# Nanobody design against FAD assembly factor SdhE

The target is FAD assembly factor SdhE from Pseudomonadota.

Target sequence: MTGDAELETRRKRLLYRSVYRGNKENDILLGQFAQAHIEGFGALELDQYERLLNTSDNDIFDWITGKADVPPEADTPVLRQLLAFKVRF

Starting nanobody, numbered sequentially along its chain: QVQLVESGGGLVQAGGSLRLSCAVSGRTSDTLNMGWFRQAPGKEREFVAGILVQSGFTYVADSAKGRFTISRDNAKNSVYLQMDSLKPEDTALYYCAARAFVTDSSGRTVARWTYWGQGTQVTVSS

The predicted pose of the binder on its target:
């Protein structure tokens, strides 16, 4: 069993969670983001992304739209990539 | 540096329409969102409408839904706020704003509504 196989399994699981959240806007935003970036995520980025996926859809949307400031504990490099990501609607 | 200059404000009767313009100049490569805020006398500044710069996705405050539309014209470097069905409670100084990553005093980069125009007055008479 290799660490690369464990990472790839984790990438597939988090991609599934990104696409099937049950919120139309966040499914599009997070699904496209994961499809574009998750293959390049190592363990650190996957930890940051999983923490983000555990956050409520409303908080994520408020951070993306600027309706709320990002709190310091959520302000990770992965979230910053999401804030700047070009989504197709 | 991003510079924002609003125009198009004025006096209008209730039920009428106005279109606000925001001329955008300077370095815009780090801009995440553009938006409109407003401040009525004696009240706190409030969000009105915004747009994700990269995707073009627009969103509006509940008080403006169905009445206000934000749009962007990249060729003219301009952002617009179309205001229809205006009410006296829409009377306010309207600001164009840009949200961008900026470096705070600790050296960390944070996303903030950092750039603001001078505002343009909208007065809706009953």

All structures and outcomes described here are computed predictions, and none has been measured.

## Candidate 1: F57→D and T109→Q

Together, F57→D in CDR2 and T109→Q in CDR3 are predicted to be highly damaging. In the starting nanobody, F57 lies against target E25, F61 and F89, while the backbone of T109 hydrogen-bonds to target R80. The candidate has no reliable placement on SdhE. Putting a carboxylate beside aromatic rings is a plausible cause, but the mutations are not tested separately. The starting design remains the running best.

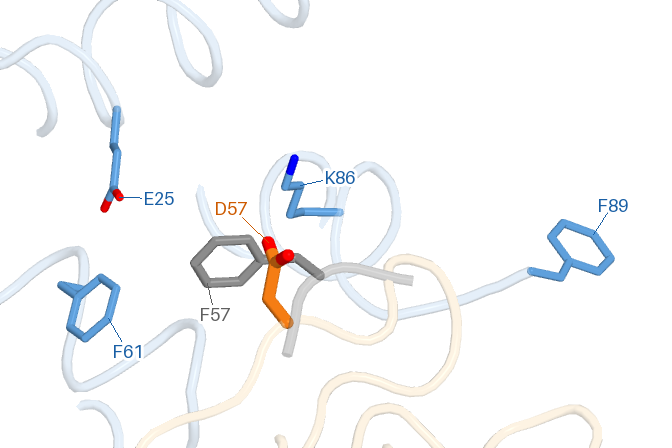
F57→D, with the old side chain in gray, the new one in orange, and target E25, F61, K86 and F89 in blue. These views use one predicted model apiece and draw its polar contacts as dashes; the text counts only contacts that most of the models share.

## Candidate 2: Y59→L

With Y59→L in CDR2, the modelled interaction gets stronger. The tyrosine touches target T65 and hydrogen-bonds to its backbone. Leucine gives up that bond but meets target F61 and K67 as well as T65.

Elsewhere, framework F47 gains contact with target G66 and K67, and binder L52 with target T65. Binder N33 loses its hydrogen bond to target I64, and binder R112 leaves target D69. Broader packing appears to outweigh these losses, and Y59→L is carried forward.

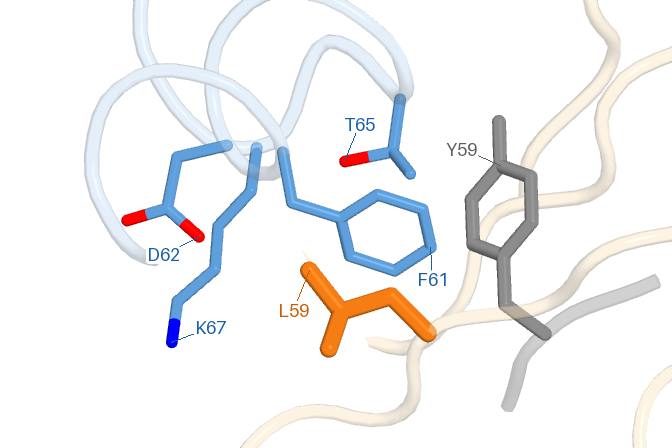
Y59→L beside target F61, D62, T65 and K67.

## Candidate 3: R108→P

The calculation strongly disfavors R108→P in CDR3. Binder R108 sits near target R80, so the mutation removes a pairing of like charges, yet no dependable complex results. Proline restricts the backbone and lacks an amide hydrogen, which may disturb the loop enough to outweigh any electrostatic relief. R108 stays.

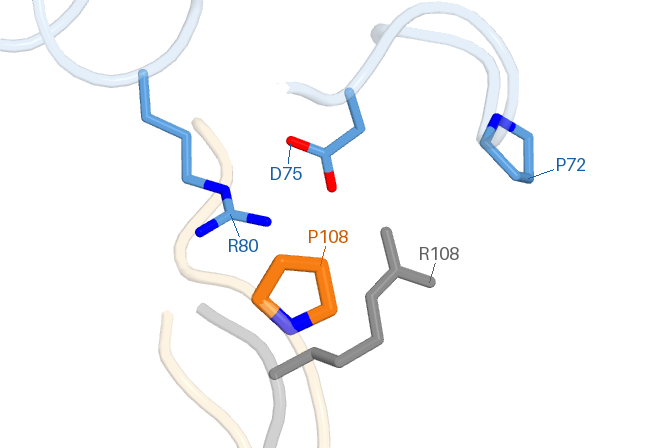
R108→P with target P72, D75 and R80.

## Candidate 4: L52→I

L52→I in CDR2 is far superior by the score and joins the running best. Leucine touches target L29, I64 and T65, whereas isoleucine keeps only I64 and T65. Binder N33 recovers its hydrogen bond to the target I64 backbone and settles against T65. Meanwhile, binder S55 loses target F89, and binder R99 loses its bond to target I64.

These exchanges do not readily explain so large a gain. Isoleucine branches closer to the backbone, which may help the neighboring loops seat.

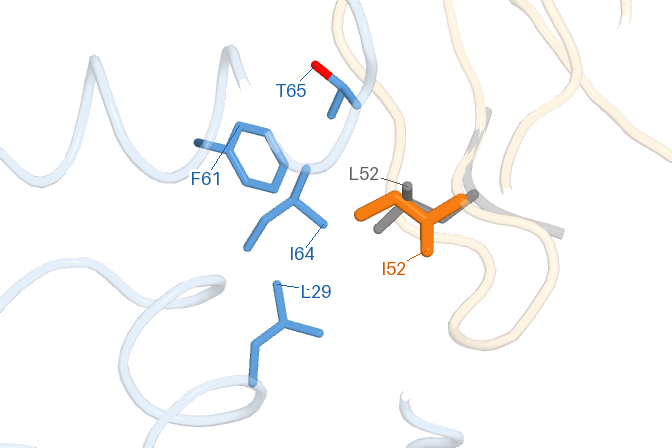
L52→I among target L29, F61, I64 and T65.

## Candidate 5: R99→K

R99→K in CDR3 is computed to be very unfavorable and is dropped. The arginine hydrogen-bonds to the backbone of target W63 and rests against G66. With lysine, the nanobody cannot be placed with confidence. Because the positive charge is preserved, the position probably depends on the reach or hydrogen-bonding geometry of the flat guanidinium group.

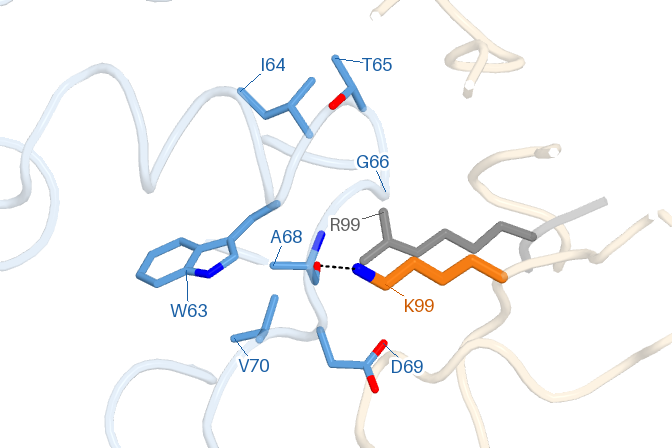
R99→K near target W63, I64, T65 and G66.

## Candidate 6: S55→G

The modelled interaction gets much weaker with S55→G in CDR2. Serine contacts target V87, while the glycine candidate has no well-defined bound arrangement. Removing the side chain takes away a small packing surface and frees the backbone, and either effect could unsettle the loop. The running best keeps S55.

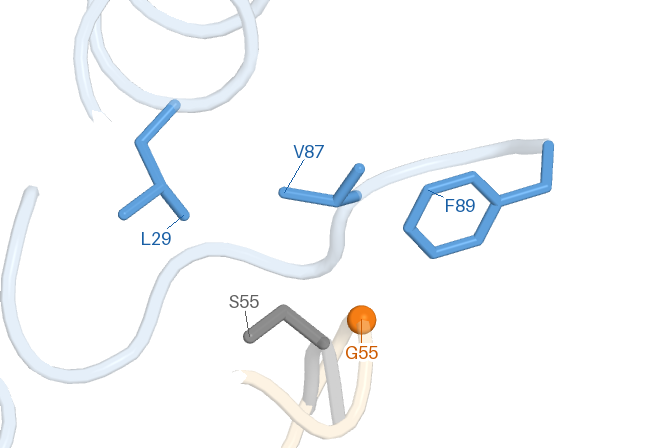
S55→G laid onto the earlier design's pose, with target L29, V87 and F89.

## Candidate 7: R99→Y

R99→Y in CDR3 is heavily disfavored by the calculation. No trustworthy pose emerges to show what replaces the arginine's contacts with target W63 and G66. Tyrosine is large and can donate a hydrogen bond, but its rigid ring presumably cannot present a donor where arginine does. The mutation is discarded.

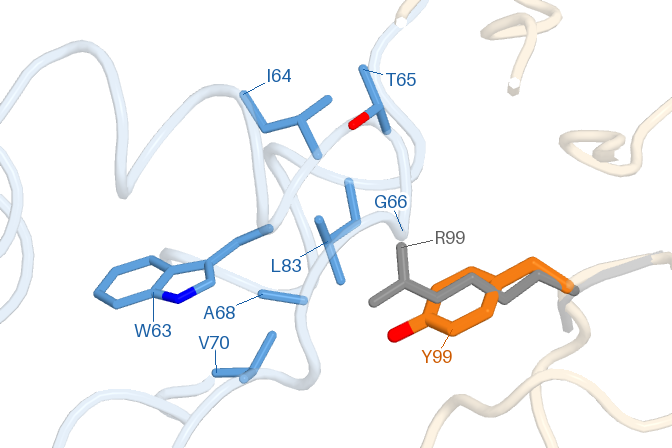
R99→Y overlaid on the earlier design's pose, near target W63, I64, T65 and G66.

## Candidate 8: S55→T and R99→Q

Combining S55→T in CDR2 with R99→Q in CDR3 gives a candidate far inferior by the score, and neither is kept. The serine's contact with target V87 and the arginine's with target W63 and G66 give way to an uncertain placement. Glutamine is shorter than arginine and neutral, so a loss at binder position 99 would fit the lysine and tyrosine results. This pair alone cannot apportion the effect.

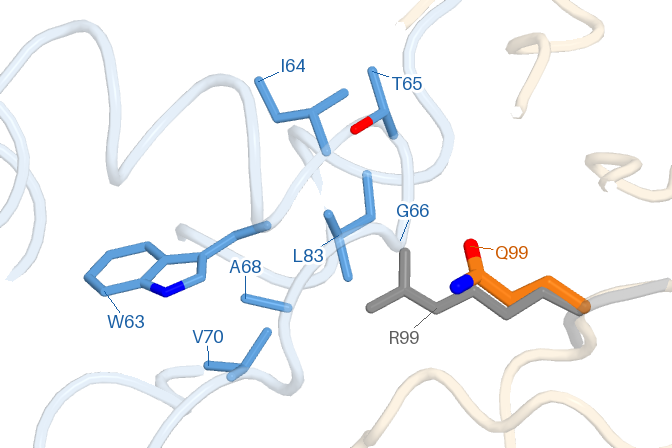
R99→Q superimposed on the earlier design's pose, with target W63, I64, T65 and G66.

## Candidate 9: M34→L and Q54→N

M34→L in CDR1 and Q54→N in CDR2 are jointly predicted to be advantageous, and both enter the running best. Binder position 34 has no consistent target contact before or after. Binder N54 retains the glutamine's packing against target F85 and K86, adds a hydrogen bond to the backbone of target A84, and pairs its own backbone with that of target V87.

The shorter amide may let the loop draw closer to the target chain. An indirect contribution from M34→L cannot be excluded.

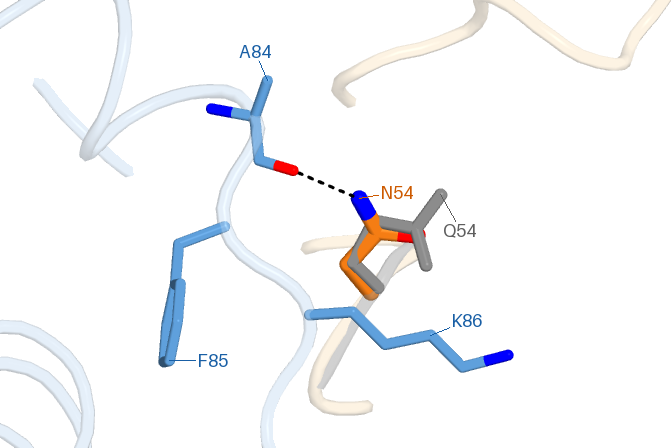
Q54→N alongside target A84, F85 and K86.

## Candidate 10: T109→I

T109→I in CDR3 is predicted to be tolerated, with essentially no change. Threonine and isoleucine both lean against target R80, suggesting that the hydroxyl is dispensable and that extra nonpolar surface earns little here. The running best retains T109.

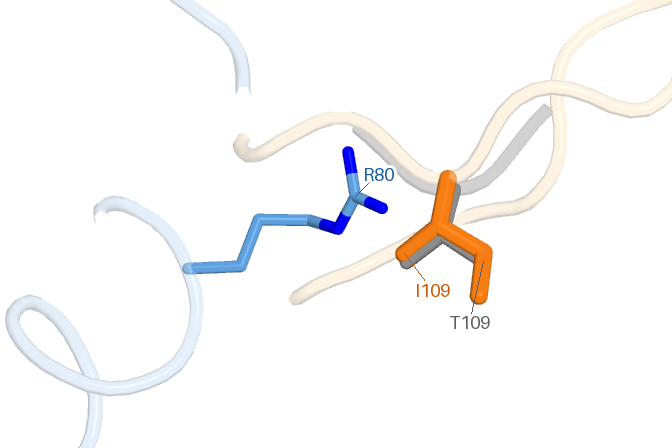
T109→I next to target R80.

## Candidate 11: W113→S

For W113→S in CDR3, the prediction is severely damaging. Tryptophan both covers target G66 and hydrogen-bonds to its backbone, whereas the serine candidate finds no convincing position on the target. Glycine leaves its backbone accessible to a broad ring, and serine is probably too short to supply either the cover or the bond. W113 is retained.

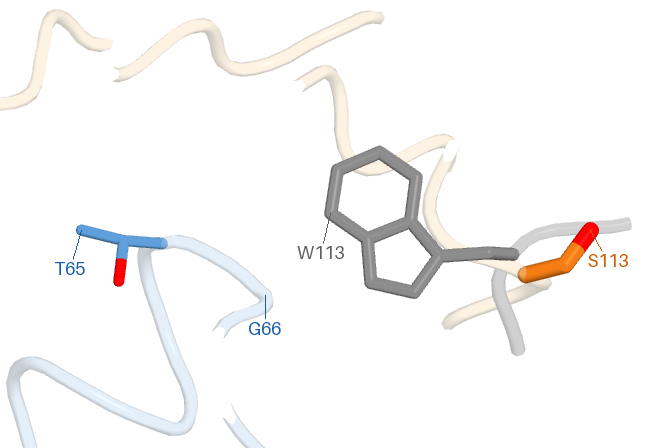
W113→S by target T65 and G66.

## Candidate 12: L59→Y

Restoring the original CDR2 residue through L59→Y makes the modelled interaction much weaker. In the running best, leucine touches target F61, D62, T65 and K67. Tyrosine regains its bond to the T65 backbone but contacts only that residue.

Binder N33 also loses its bond and packing with target T65, and binder F47 loses target G66. Renewed contacts from binder S55 to target F89 and binder R112 to target D69 do not compensate. This supports the inference that leucine helps its neighbors fit, and L59 stays.

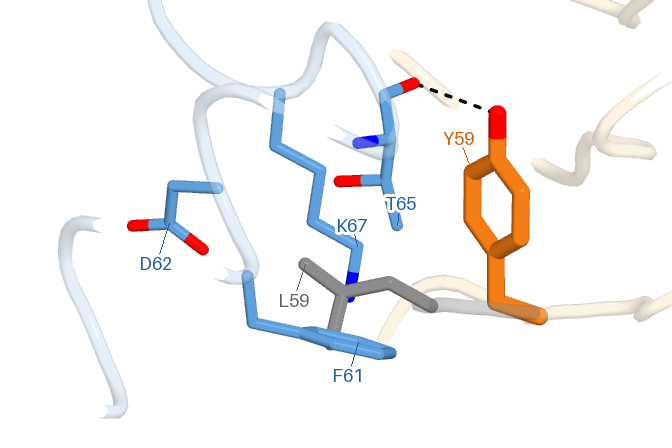
L59→Y with target F61, D62, T65 and K67.

## Candidate 13: S55→T

On its own, S55→T in CDR2 is computed to be unfavorable and is not adopted. Threonine still touches target V87, but binder N54 loses its backbone pairing with that residue, and binder F57 loses target L29. The added methyl group may nudge the loop out of alignment. Taken with the glycine result, this suggests a narrow preference for serine's size and shape.

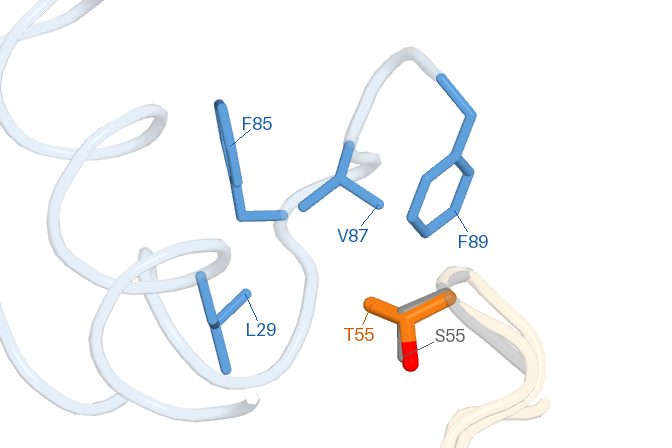
S55→T amid target L29, F85, V87 and F89.

## Candidate 14: I52→F

I52→F in CDR2 is far inferior by the score. Isoleucine fits against target I64 and T65, while phenylalanine leaves the binding geometry unresolved. The ring may be too bulky for the space. Since leucine also fares worse than isoleucine, shape seems to matter beyond hydrophobicity. The running best keeps I52.

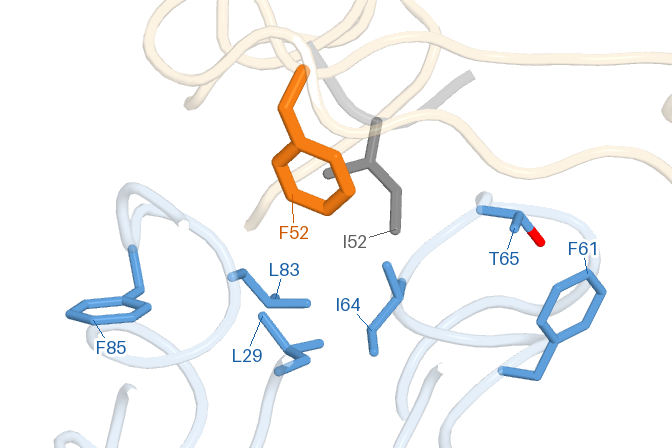
I52→F among target L29, F61, I64, T65, L83 and F85.

## Candidate 15: T109→S

The calculation is about neutral toward T109→S in CDR3. Threonine rests on target R80, whereas serine only grazes target D75 and R80. With neither a smaller nor a larger side chain making much difference, this contact appears peripheral. T109 remains.

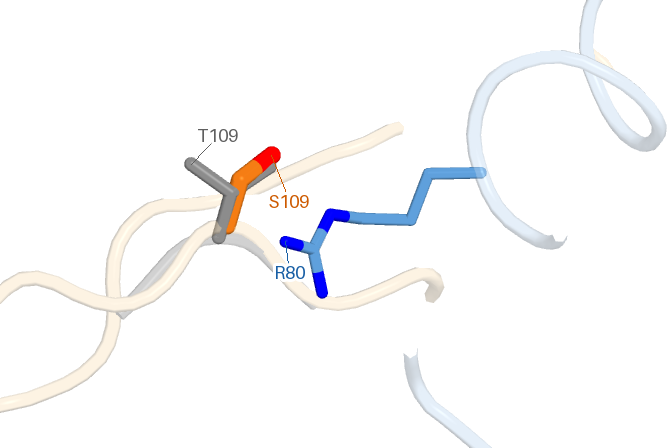
T109→S beside target R80.

## Candidate 16: F57→I

F57→I in CDR2 is strongly disfavored by the calculation and is set aside. Phenylalanine spans target E25, I28, L29, F61 and F89. Isoleucine keeps E25, L29 and F61 but misses I28 and F89. Packing also disappears between binder N33 and target T65, and between binder L59 and target D62. A smaller aliphatic side chain apparently cannot fill this largely hydrophobic patch as the ring does.

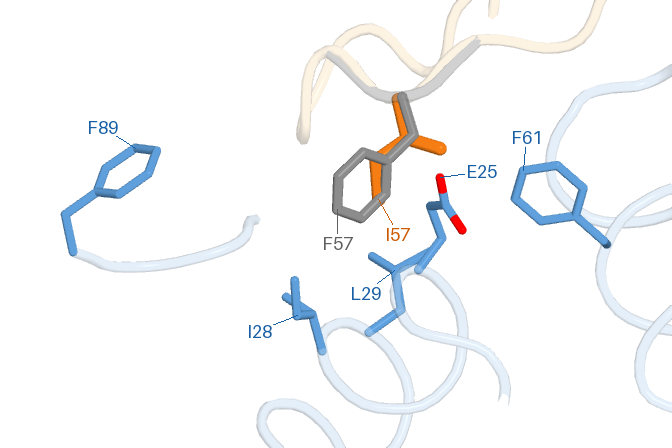
F57→I with target E25, I28, L29, F61 and F89.

## The design with M34→L, L52→I, Q54→N and Y59→L

Candidate 9 is the best overall. It is far superior to the starting nanobody by the score, and its interface is predicted with confidence.

Final sequence: QVQLVESGGGLVQAGGSLRLSCAVSGRTSDTLNLGWFRQAPGKEREFVAGIIVNSGFTLVADSAKGRFTISRDNAKNSVYLQMDSLKPEDTALYYCAARAFVTDSSGRTVARWTYWGQGTQVTVSS

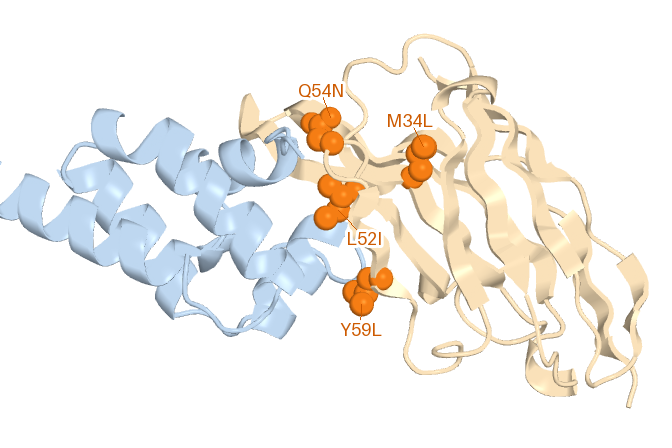
The final complex, with SdhE in pale blue, the nanobody in pale orange, and side chains that differ from the start as orange spheres.

## What SdhE wants from a binder

The predictions favor closely fitted hydrophobic side chains in CDR2: phenylalanine at 57 for the patch around target I28, L29, F61 and F89, isoleucine at 52 against target I64 and T65, and leucine at 59 across target F61, D62, T65 and K67.

They also favor hydrogen bonds to the target's backbone. Binder R99 reaches target W63, binder W113 reaches target G66, and binder N54, assessed only together with L34, reaches target A84 and V87 with the small S55 beside it. Binder L32, N33, F47 and F101 also make contact, but their preferences are untested. Binder position 109 accepts threonine, isoleucine or serine about equally.

In the binder, the calculations argue against replacing R99, shrinking F57 or W113, placing aromatic rings at 52 or 59, using glycine or threonine at 55, and introducing proline at 108. Even conservative swaps can shift the predicted interaction greatly, so side-chain shape deserves as much attention as charge or hydrophobicity.